Binder design against a Sel1 repeat protein

A tryptophan, with its broad ring and hydrogen-bonding nitrogen, marked the binding site on the target, a Sel1 repeat protein from Anaerovibrio lipolyticus. The binder was a three-helix miniprotein of 91 residues. All structures and binding effects described here were computed, and none was measured.

Target sequence: MAKLMKDQIRELDNKSAEECLSLAGQLDDDKDKFECYRRSAELGNPQGQYKTGFYYWNGFGVEADRTKAIEWYIKAAQQEYREALYVLSHAINYSDLQDDTVESLAKSDNLKAQIVLADRQYNDGNYTESFLLV

Starting binder: SEEERAEYVELLREARALDRMFFGVAKEKFGKDLSKMSPREKAEVWEKVKRYADPSDVERYERLKRRLREFERELDRDRDRDRDRDRDRDR

Predicted structure:
Amino acid sequence: MAKLMKDQIRELDNKSAEECLSLAGQLDDDKDKFECYRRSAELGNPQGQYKTGFYYWNGFGVEADRTKAIEWYIKAAQQEYREALYVLSHAINYSDLQDDTVESLAKSDNLKAQIVLADRQYNDGNYTESFLLV
Amino acid sequence: SEEERAEYVELLREARALDRMFFGVAKEKFGKDLSKMSPREKAEVWEKVKRYADPSDVERYERLKRRLREFERELDRDRDRDRDRDRDRDR
Repeated sequence: MAKLMKDQIRELDNKSAEECLSLAGQLDDDKDKFECYRRSAELGNPQGQYKTGFYYWNGFGVEADRTKAIEWYIKAAQQEYREALYVLSHAINYSDLQDDTVESLAKSDNLKAQIVLADRQYNDGNYTESFLLV
Repeated sequence: SEEERAEYVELLREARALDRMFFGVAKEKFGKDLSKMSPREKAEVWEKVKRYADPSDVERYERLKRRLREFERELDRDRDRDRDRDRDRDR
């Protein structure tokens, strides 16, 4: 079972971004999942980009690296991926990062508008995807 | 006050960004979709999520929750005082 999944990982170059995401969802090993997400991210899939950043941020299957996490989150956010927009709001405000990419993103009118829209949905008292009331 | 409201909104933004990370951990590690869960079910998932999420993010989130609840209580007190004198606030 794990060996069969390892064989599929070896064939990542032949898979679409969506196939890589599906495979990652079936795996248990964080390093293997990271490799699948990273391949999907390299193919330009915004969910894969978000997941790759997510793994870098938390240190799942890869050494934690918040700088790399934010770089991947920015790529997903530039494609208007909603989860990346939410996470970047935190990363911009609570990151020690001082690079031109983060500053340039903070000045983007389109991304700022998408962050505000996402925040409004949450500010309407919708806590269905939240631990705040726990 | 306007300063207190601005601080509350900023704290809420911070907590929501962390919510998205924790929602991601719940979905990624346990296949859980919070959108259909009761608060009690979420509490059970939250205990599991805390083991996988970055410990500094967990600590920050718990601190933010306490601050938000404090501000909500203060806002309720201000609302009561404002109700008593809201017609004369400008004088």

The binder's first helix lay across the target's Trp57 and neighbouring aromatic residues, and reached the target's C-terminal tail, roughly Tyr127 to Val134. Each variant was made by editing the running best binder and was compared with it.

Glu14Arg with Asp19Ala, in the first helix, scored far below the starting design. Glu14 had hydrogen-bonded to the target's Tyr94, and Asp19 to its Ser130 and Phe131 backbone. Neither replacement could accept such bonds through its side chain, which may explain why no reliable binding arrangement emerged.

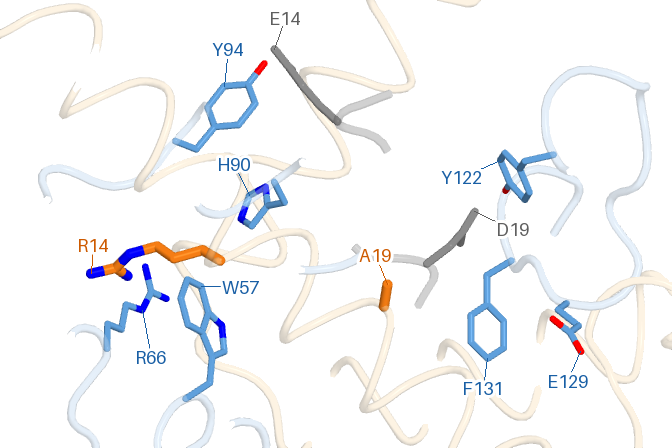
Asp19Ala and Glu14Arg overlaid on the earlier pose near the target's Tyr94 and Phe131, with old side chains gray, new ones orange and target residues blue. Dashes in these pictures mark polar contacts in a single prediction; the text follows the consensus of the predictions, so the two can differ.

Ser35Val, in the loop after the first helix, was predicted to be tolerated. Serine had shared a backbone hydrogen bond with the target's Thr128, whereas valine only grazed Thr128 and Glu129. That bond seemed dispensable, and the starting design remained the running best.

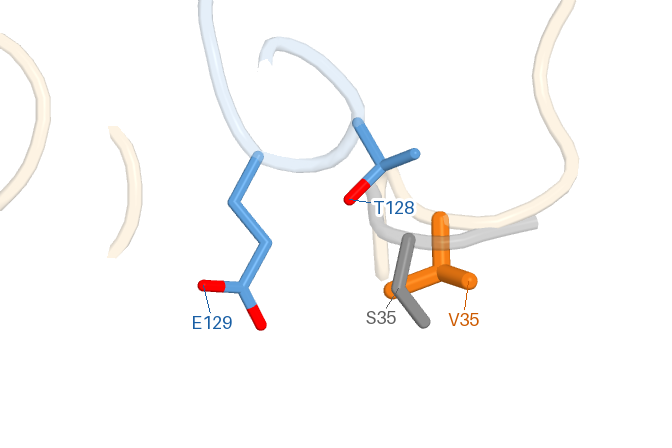
Ser35Val beside the target's Thr128 and Glu129.

With Glu28Asp and Leu34Tyr, the modelled interface deteriorated sharply. Glu28, late in the first helix, had formed salt bridges with the target's Lys33 and Lys51 and hydrogen bonds with Tyr37 and Tyr55. Leu34, in the following loop, had rested on the target's tail. No convincing complex formed, perhaps because aspartate had the charge but lacked the reach, although the tyrosine could also have been responsible.

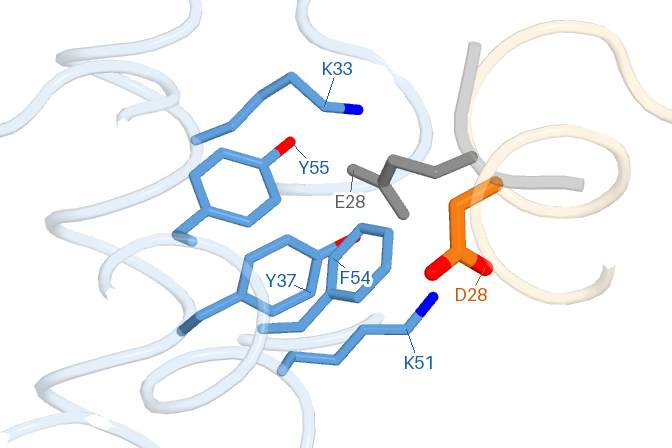
Glu28Asp overlaid on the earlier pose among the target's Lys33, Tyr37, Lys51 and Tyr55.

Arg20Phe with Lys42Arg scored above the starting design and became the running best. Phe20 gave up arginine's salt bridges to the target's Glu83 and Glu129, but lay against Glu83, Tyr86, Val87 and Tyr122. In the second helix, Arg42 bonded to the target's Phe131 backbone, where lysine had bonded to Tyr127 and Thr128. Covering a largely nonpolar patch plausibly outweighed the lost charge pairing, though the edits were not tested separately.

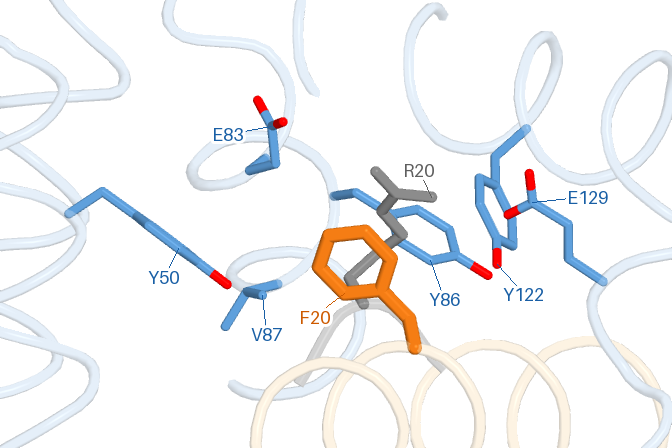
Arg20Phe with the target's Glu83, Tyr86, Val87 and Tyr122.

Lys65Met, in the third helix, left the modelled interface about as good as before and was not kept. Lysine had touched the target's Leu133, and methionine touched Leu132 as well. Either long side chain apparently suited these leucines.

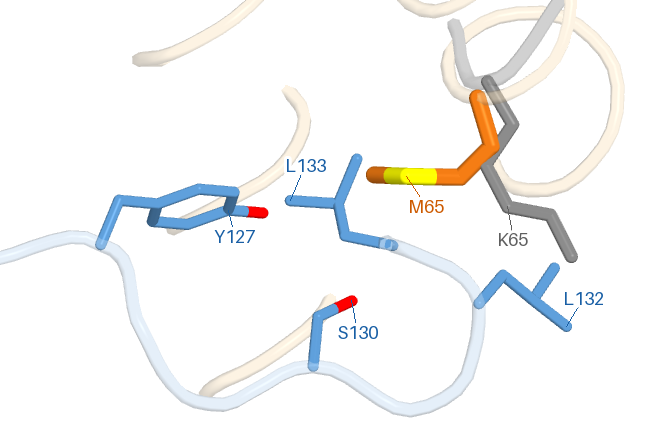
Lys65Met near the target's Leu132 and Leu133.

Asp19His scored level with the running best and was also set aside. Histidine exchanged a hydrogen bond to the target's Ser130 and contact with Leu132 for contact with Leu133, suggesting that a negative charge was unnecessary here.

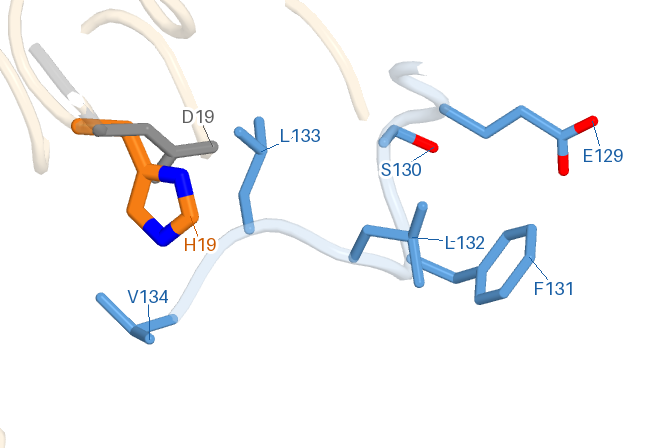
Asp19His beside the target's Ser130, Leu132 and Leu133.

Arg13Val, Phe23Tyr, Leu34Ser and Asp57Phe together were predicted to be severely damaging. Val13 settled against the target's Tyr86 and His90, but the binder shifted, and its positions 23 and 34 lost hold of the target's Leu132. In the third helix, Phe57 could not reproduce aspartate's hydrogen bond to the target's Trp57 or its salt bridge to Arg66.

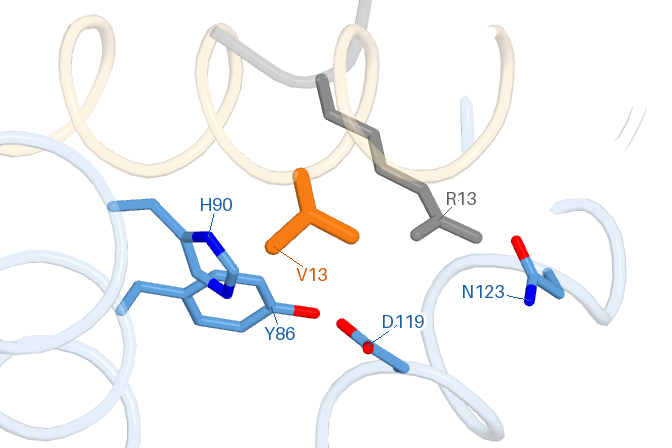
Arg13Val with the target's Tyr86, His90 and Asp119.

Asp19Gln alone was expected to give a stronger binder and was carried forward. Glutamine gave up the bond to the target's Ser130, but lay along Leu132 and Leu133 and hydrogen-bonded to the Leu133 backbone. The binder's Phe22, Phe23 and Leu34 also gathered around that leucine. A longer, neutral side chain probably suited a tail offering greasy side chains beside exposed backbone.

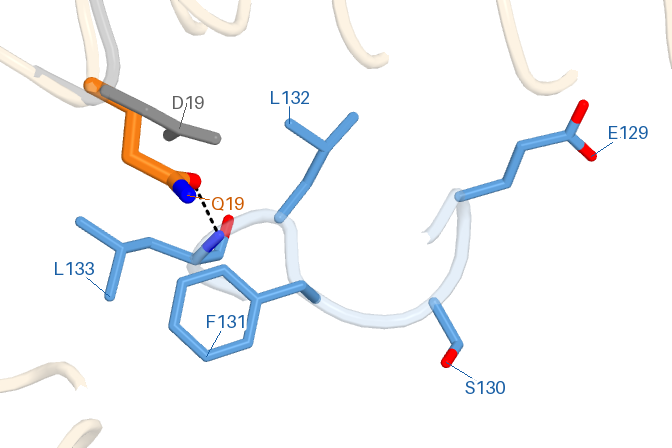
Asp19Gln alongside the target's Ser130, Leu132 and Leu133.

The variant carrying Phe22Trp and Lys29Glu scored far below the running best. Phe22 had touched the target's Leu133, while Lys29 had paired with its Asp30 and rested on Phe60. The complex could no longer be placed reliably. Repulsion from Asp30 was a plausible cause, as was crowding by the larger ring.

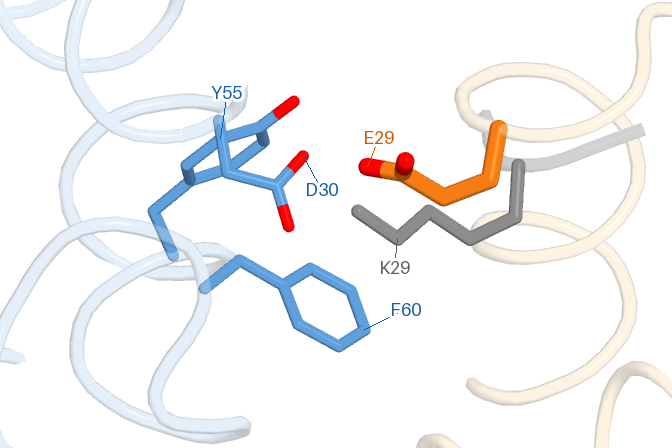
Lys29Glu overlaid on the earlier pose near the target's Asp30 and Phe60.

The modelled interface deteriorated greatly with Gly24Leu, Leu34Glu, Tyr52Gln and Lys65Asn. Leu24 made firmer contact with the target's Phe54, and Gln52 stayed on Phe60. However, Glu34 and Asn65 both let go of the target's Leu133 and the binder moved, as might follow from putting polar groups beside a hydrophobic tail.

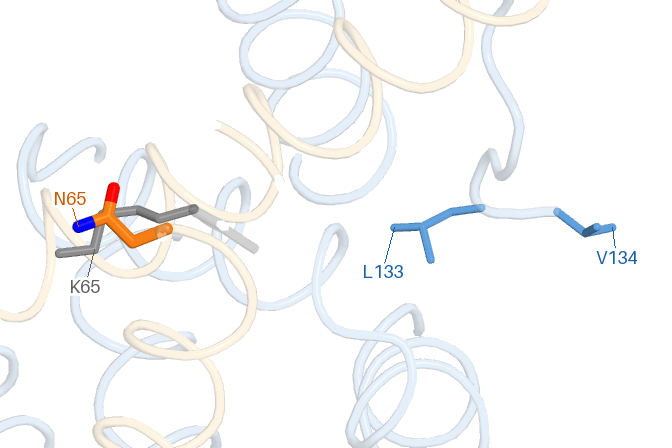
Lys65Asn near the target's Leu133 and Val134.

Arg16Glu, Met21Ala, Phe23Leu and Leu34Met were expected to make a much weaker binder. Met21 had filled the space among the target's Trp57, Val87 and Ala91, which alanine was too small to do. Glu16 left the target's Tyr127, Leu23 kept Leu133 but lost Phe131, and Met34 only brushed Val134. The loss of nonpolar packing was a likely contributor.

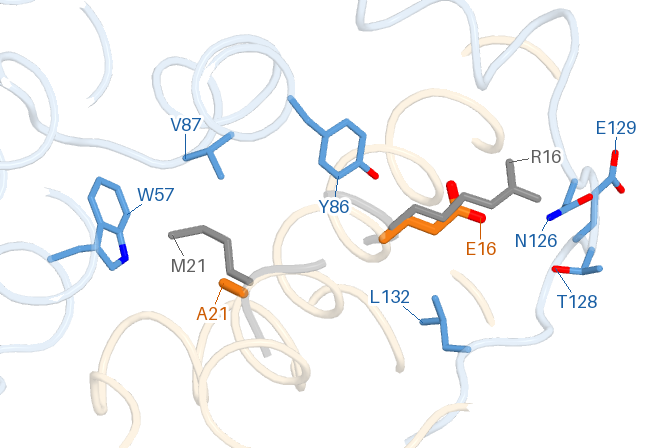
Arg16Glu and Met21Ala with the target's Trp57, Tyr86, Val87 and Leu132.

Combining Arg13Thr, Arg16Met, Gln19Met and Glu28Pro was predicted to be highly damaging. The original residues had engaged the target's Asp119, Tyr127, Leu133 and the Lys33 and Lys51 pair, respectively, and no dependable complex remained. Proline both removed an acid and risked breaking the first helix, although its share of the harm was unknown.

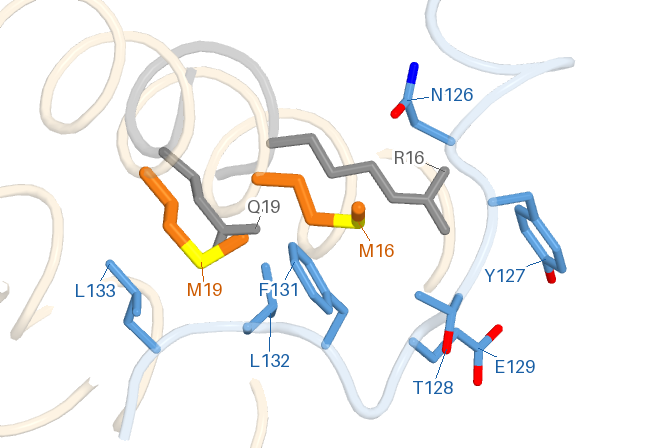
Arg16Met and Gln19Met overlaid on the earlier pose beside the target's Tyr127, Leu132 and Leu133.

Gln19Asp, Phe20Tyr, Phe23Met and Arg83Gly scored below the running best. Asp19 and Met23 engaged the target's Leu132 but lost Leu133, and Tyr20 lost the target's Val87. The binder's position 83 made no lasting contact either way. Undoing the glutamine edit probably accounted for some of the decline.

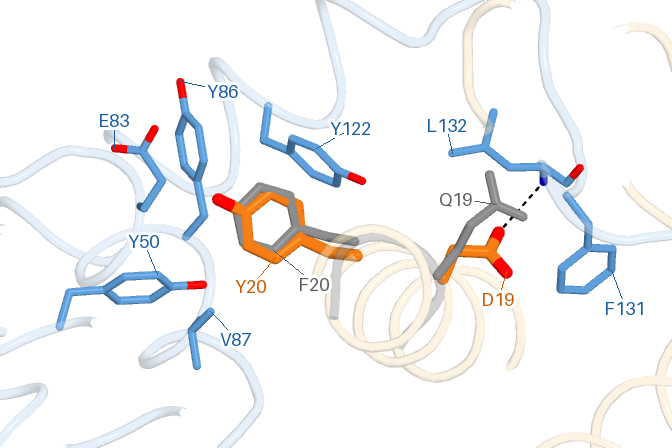
Phe20Tyr and Gln19Asp with the target's Tyr86, Val87, Phe131 and Leu132.

Arg13Ala, Gln19Tyr, Phe22Met and Phe23Asn were predicted to be tolerated, without displacing the running best. Ala13 exchanged a salt bridge to the target's Asp119 for contact with His90, and the binder shifted. Its positions 19, 22 and 23 all released the target's tail. The contacts did not explain why this cost so little, but these tail interactions were evidently not essential.

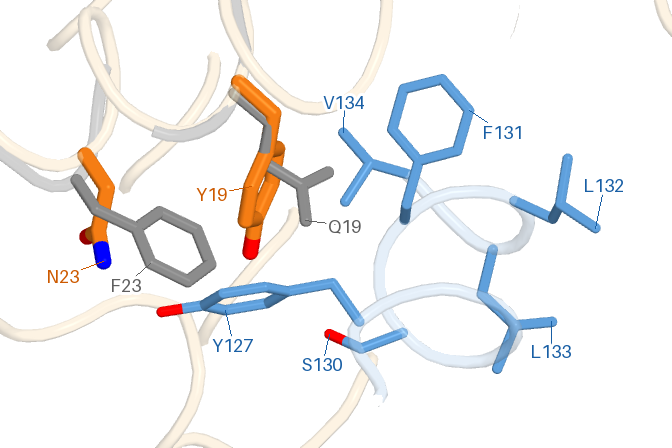
Gln19Tyr and Phe23Asn near the target's Phe131, Leu132 and Leu133.

Tyr8Val with Asp57Tyr scored far below the running best. The binder's position 8 had no persistent contact before or after. Tyr57 leaned on the target's Trp57 and bonded to the Asn93 backbone, but forfeited aspartate's bonds to Trp57 and Arg66. This suggested that the spot preferred a small acid to a ring.

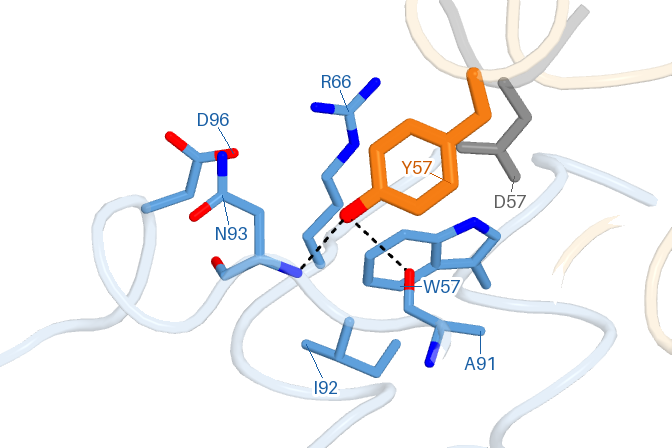
Asp57Tyr among the target's Trp57, Arg66 and Asn93.

Phe20Arg, Phe23Tyr, Arg51Glu and Asp54Ser were expected to yield a far weaker binder. In a shifted pose, Arg20 kept only Tyr86 of the target's nonpolar patch and approached the like-charged Arg82. Tyr23 left the tail, and Ser54 had a hydrogen bond to the target's Arg66 in place of a salt bridge. The binder's position 51 stayed clear of the interface. The result fitted a preference for phenylalanine at position 20.

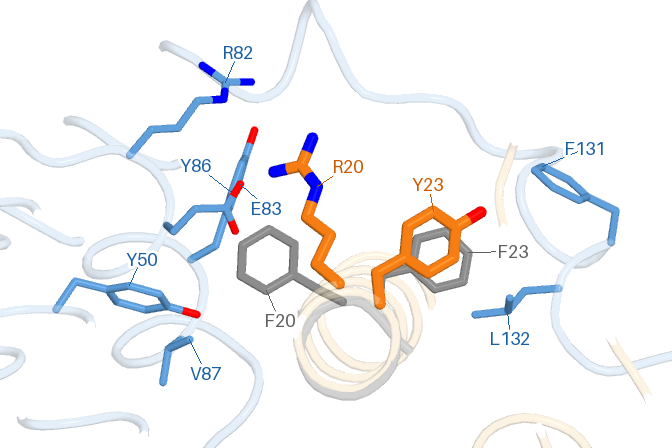
Phe20Arg and Phe23Tyr with the target's Arg82, Tyr86, Val87 and Phe131.

The modelled interface improved with Ala17Gly, Phe23Met, Tyr52Val and Asp54Asn, and all were carried forward. In the loop before the third helix, Asn54 gave up the salt bridge to the target's Arg66, but nestled against Trp57 and hydrogen-bonded to its backbone. An amide can donate such a bond, whereas a carboxylate cannot. Val52 kept the target's Phe60, Met23 kept Leu133 without Phe131, and Gly17 touched Tyr86 and His90 more lightly than alanine had. No single edit could be credited.

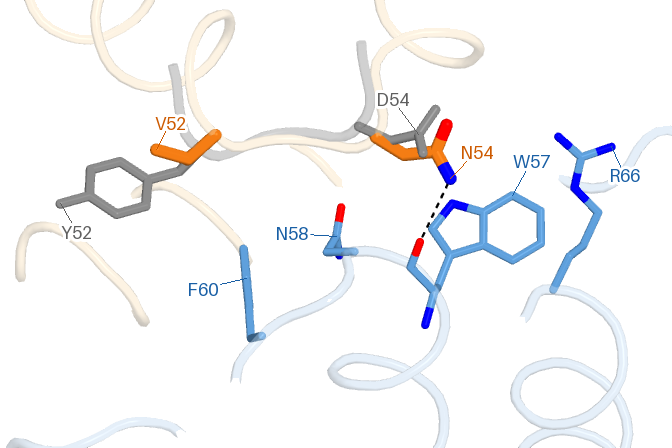
Asp54Asn and Tyr52Val beside the target's Trp57, Asn58, Phe60 and Arg66.

Ala15Ile, Gly17Ala, Leu34Phe and Asp57Asn were predicted to be very damaging. Ala17 pressed on the target's His90 and Ala91, and Phe34 found Phe131, but the binder shifted and Ile15 lost the target's Leu132. Asn57 still touched the target's Trp57 without hydrogen-bonding to it, again pointing toward aspartate at that position.

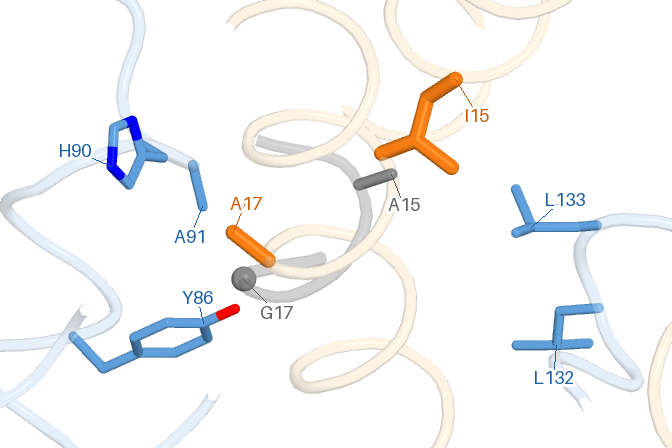
Gly17Ala and Ala15Ile near the target's His90, Ala91 and Leu132.

Glu28Leu with Ser56Glu scored far below the running best. Glu56, in the third helix, turned serine's hydrogen bond with the target's Arg66 into a salt bridge. Leu28 sat against the target's Phe54, Tyr55 and Phe60, but could not pair with Lys33 and Lys51. Those unpartnered lysines were the likelier problem, consistent with the other replacements of Glu28.

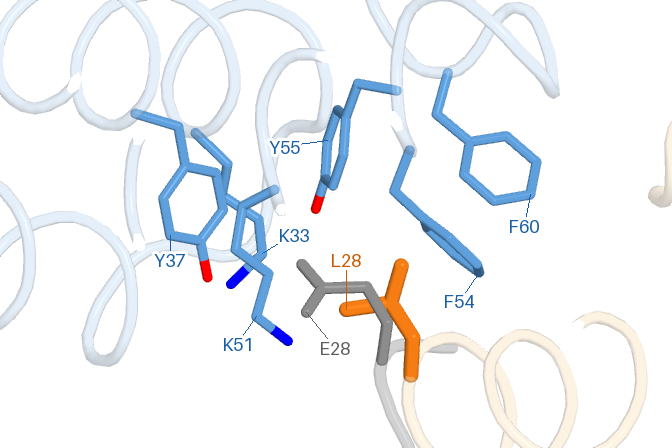
Glu28Leu among the target's Lys33, Lys51, Phe54, Tyr55 and Phe60.

The best design overall carried Ala17Gly, Asp19Gln, Arg20Phe, Phe23Met, Lys42Arg, Tyr52Val and Asp54Asn. It scored far above the start, and its interface was predicted with confidence.

Final binder: SEEERAEYVELLREARGLQFMFMGVAKEKFGKDLSKMSPRERAEVWEKVKRVANPSDVERYERLKRRLREFERELDRDRDRDRDRDRDRDR

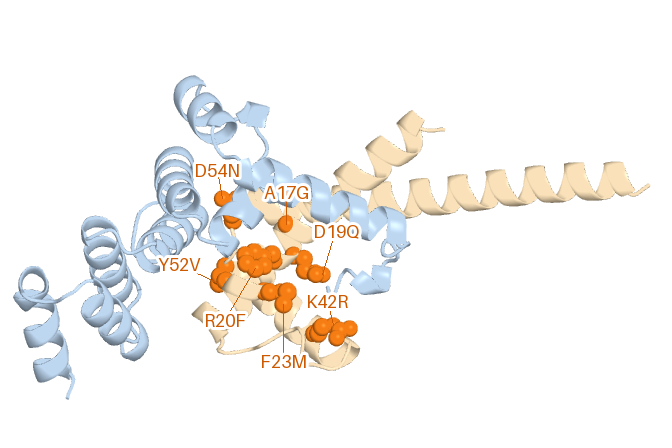
The whole final complex, with the target pale blue, the binder pale orange and side chains that differ from the start as orange spheres.

For this target, the predictions favored a hydrophobic centre on the binder's first helix: Phe20 against the target's Tyr86 and Val87, Met21 against Trp57, and Val25 against Phe54 and Phe60. Beside it, they favored Glu28 reaching the target's Lys33 and Lys51, and Lys29 facing Asp30. The binder's Asp57 and Asn54 supplied compact hydrogen-bonding partners for the target's Trp57. Along the target's tail, the binder's Gln19 and Arg42 combined packing with backbone bonds, and only glutamine's benefit was shown in isolation.

The predictions argued against replacing the binder's Glu28, Asp57 or Leu34, shrinking Met21, reversing the charge of Lys29, or restoring arginine at position 20. Those changes always came with other edits, so each warning remained an inference.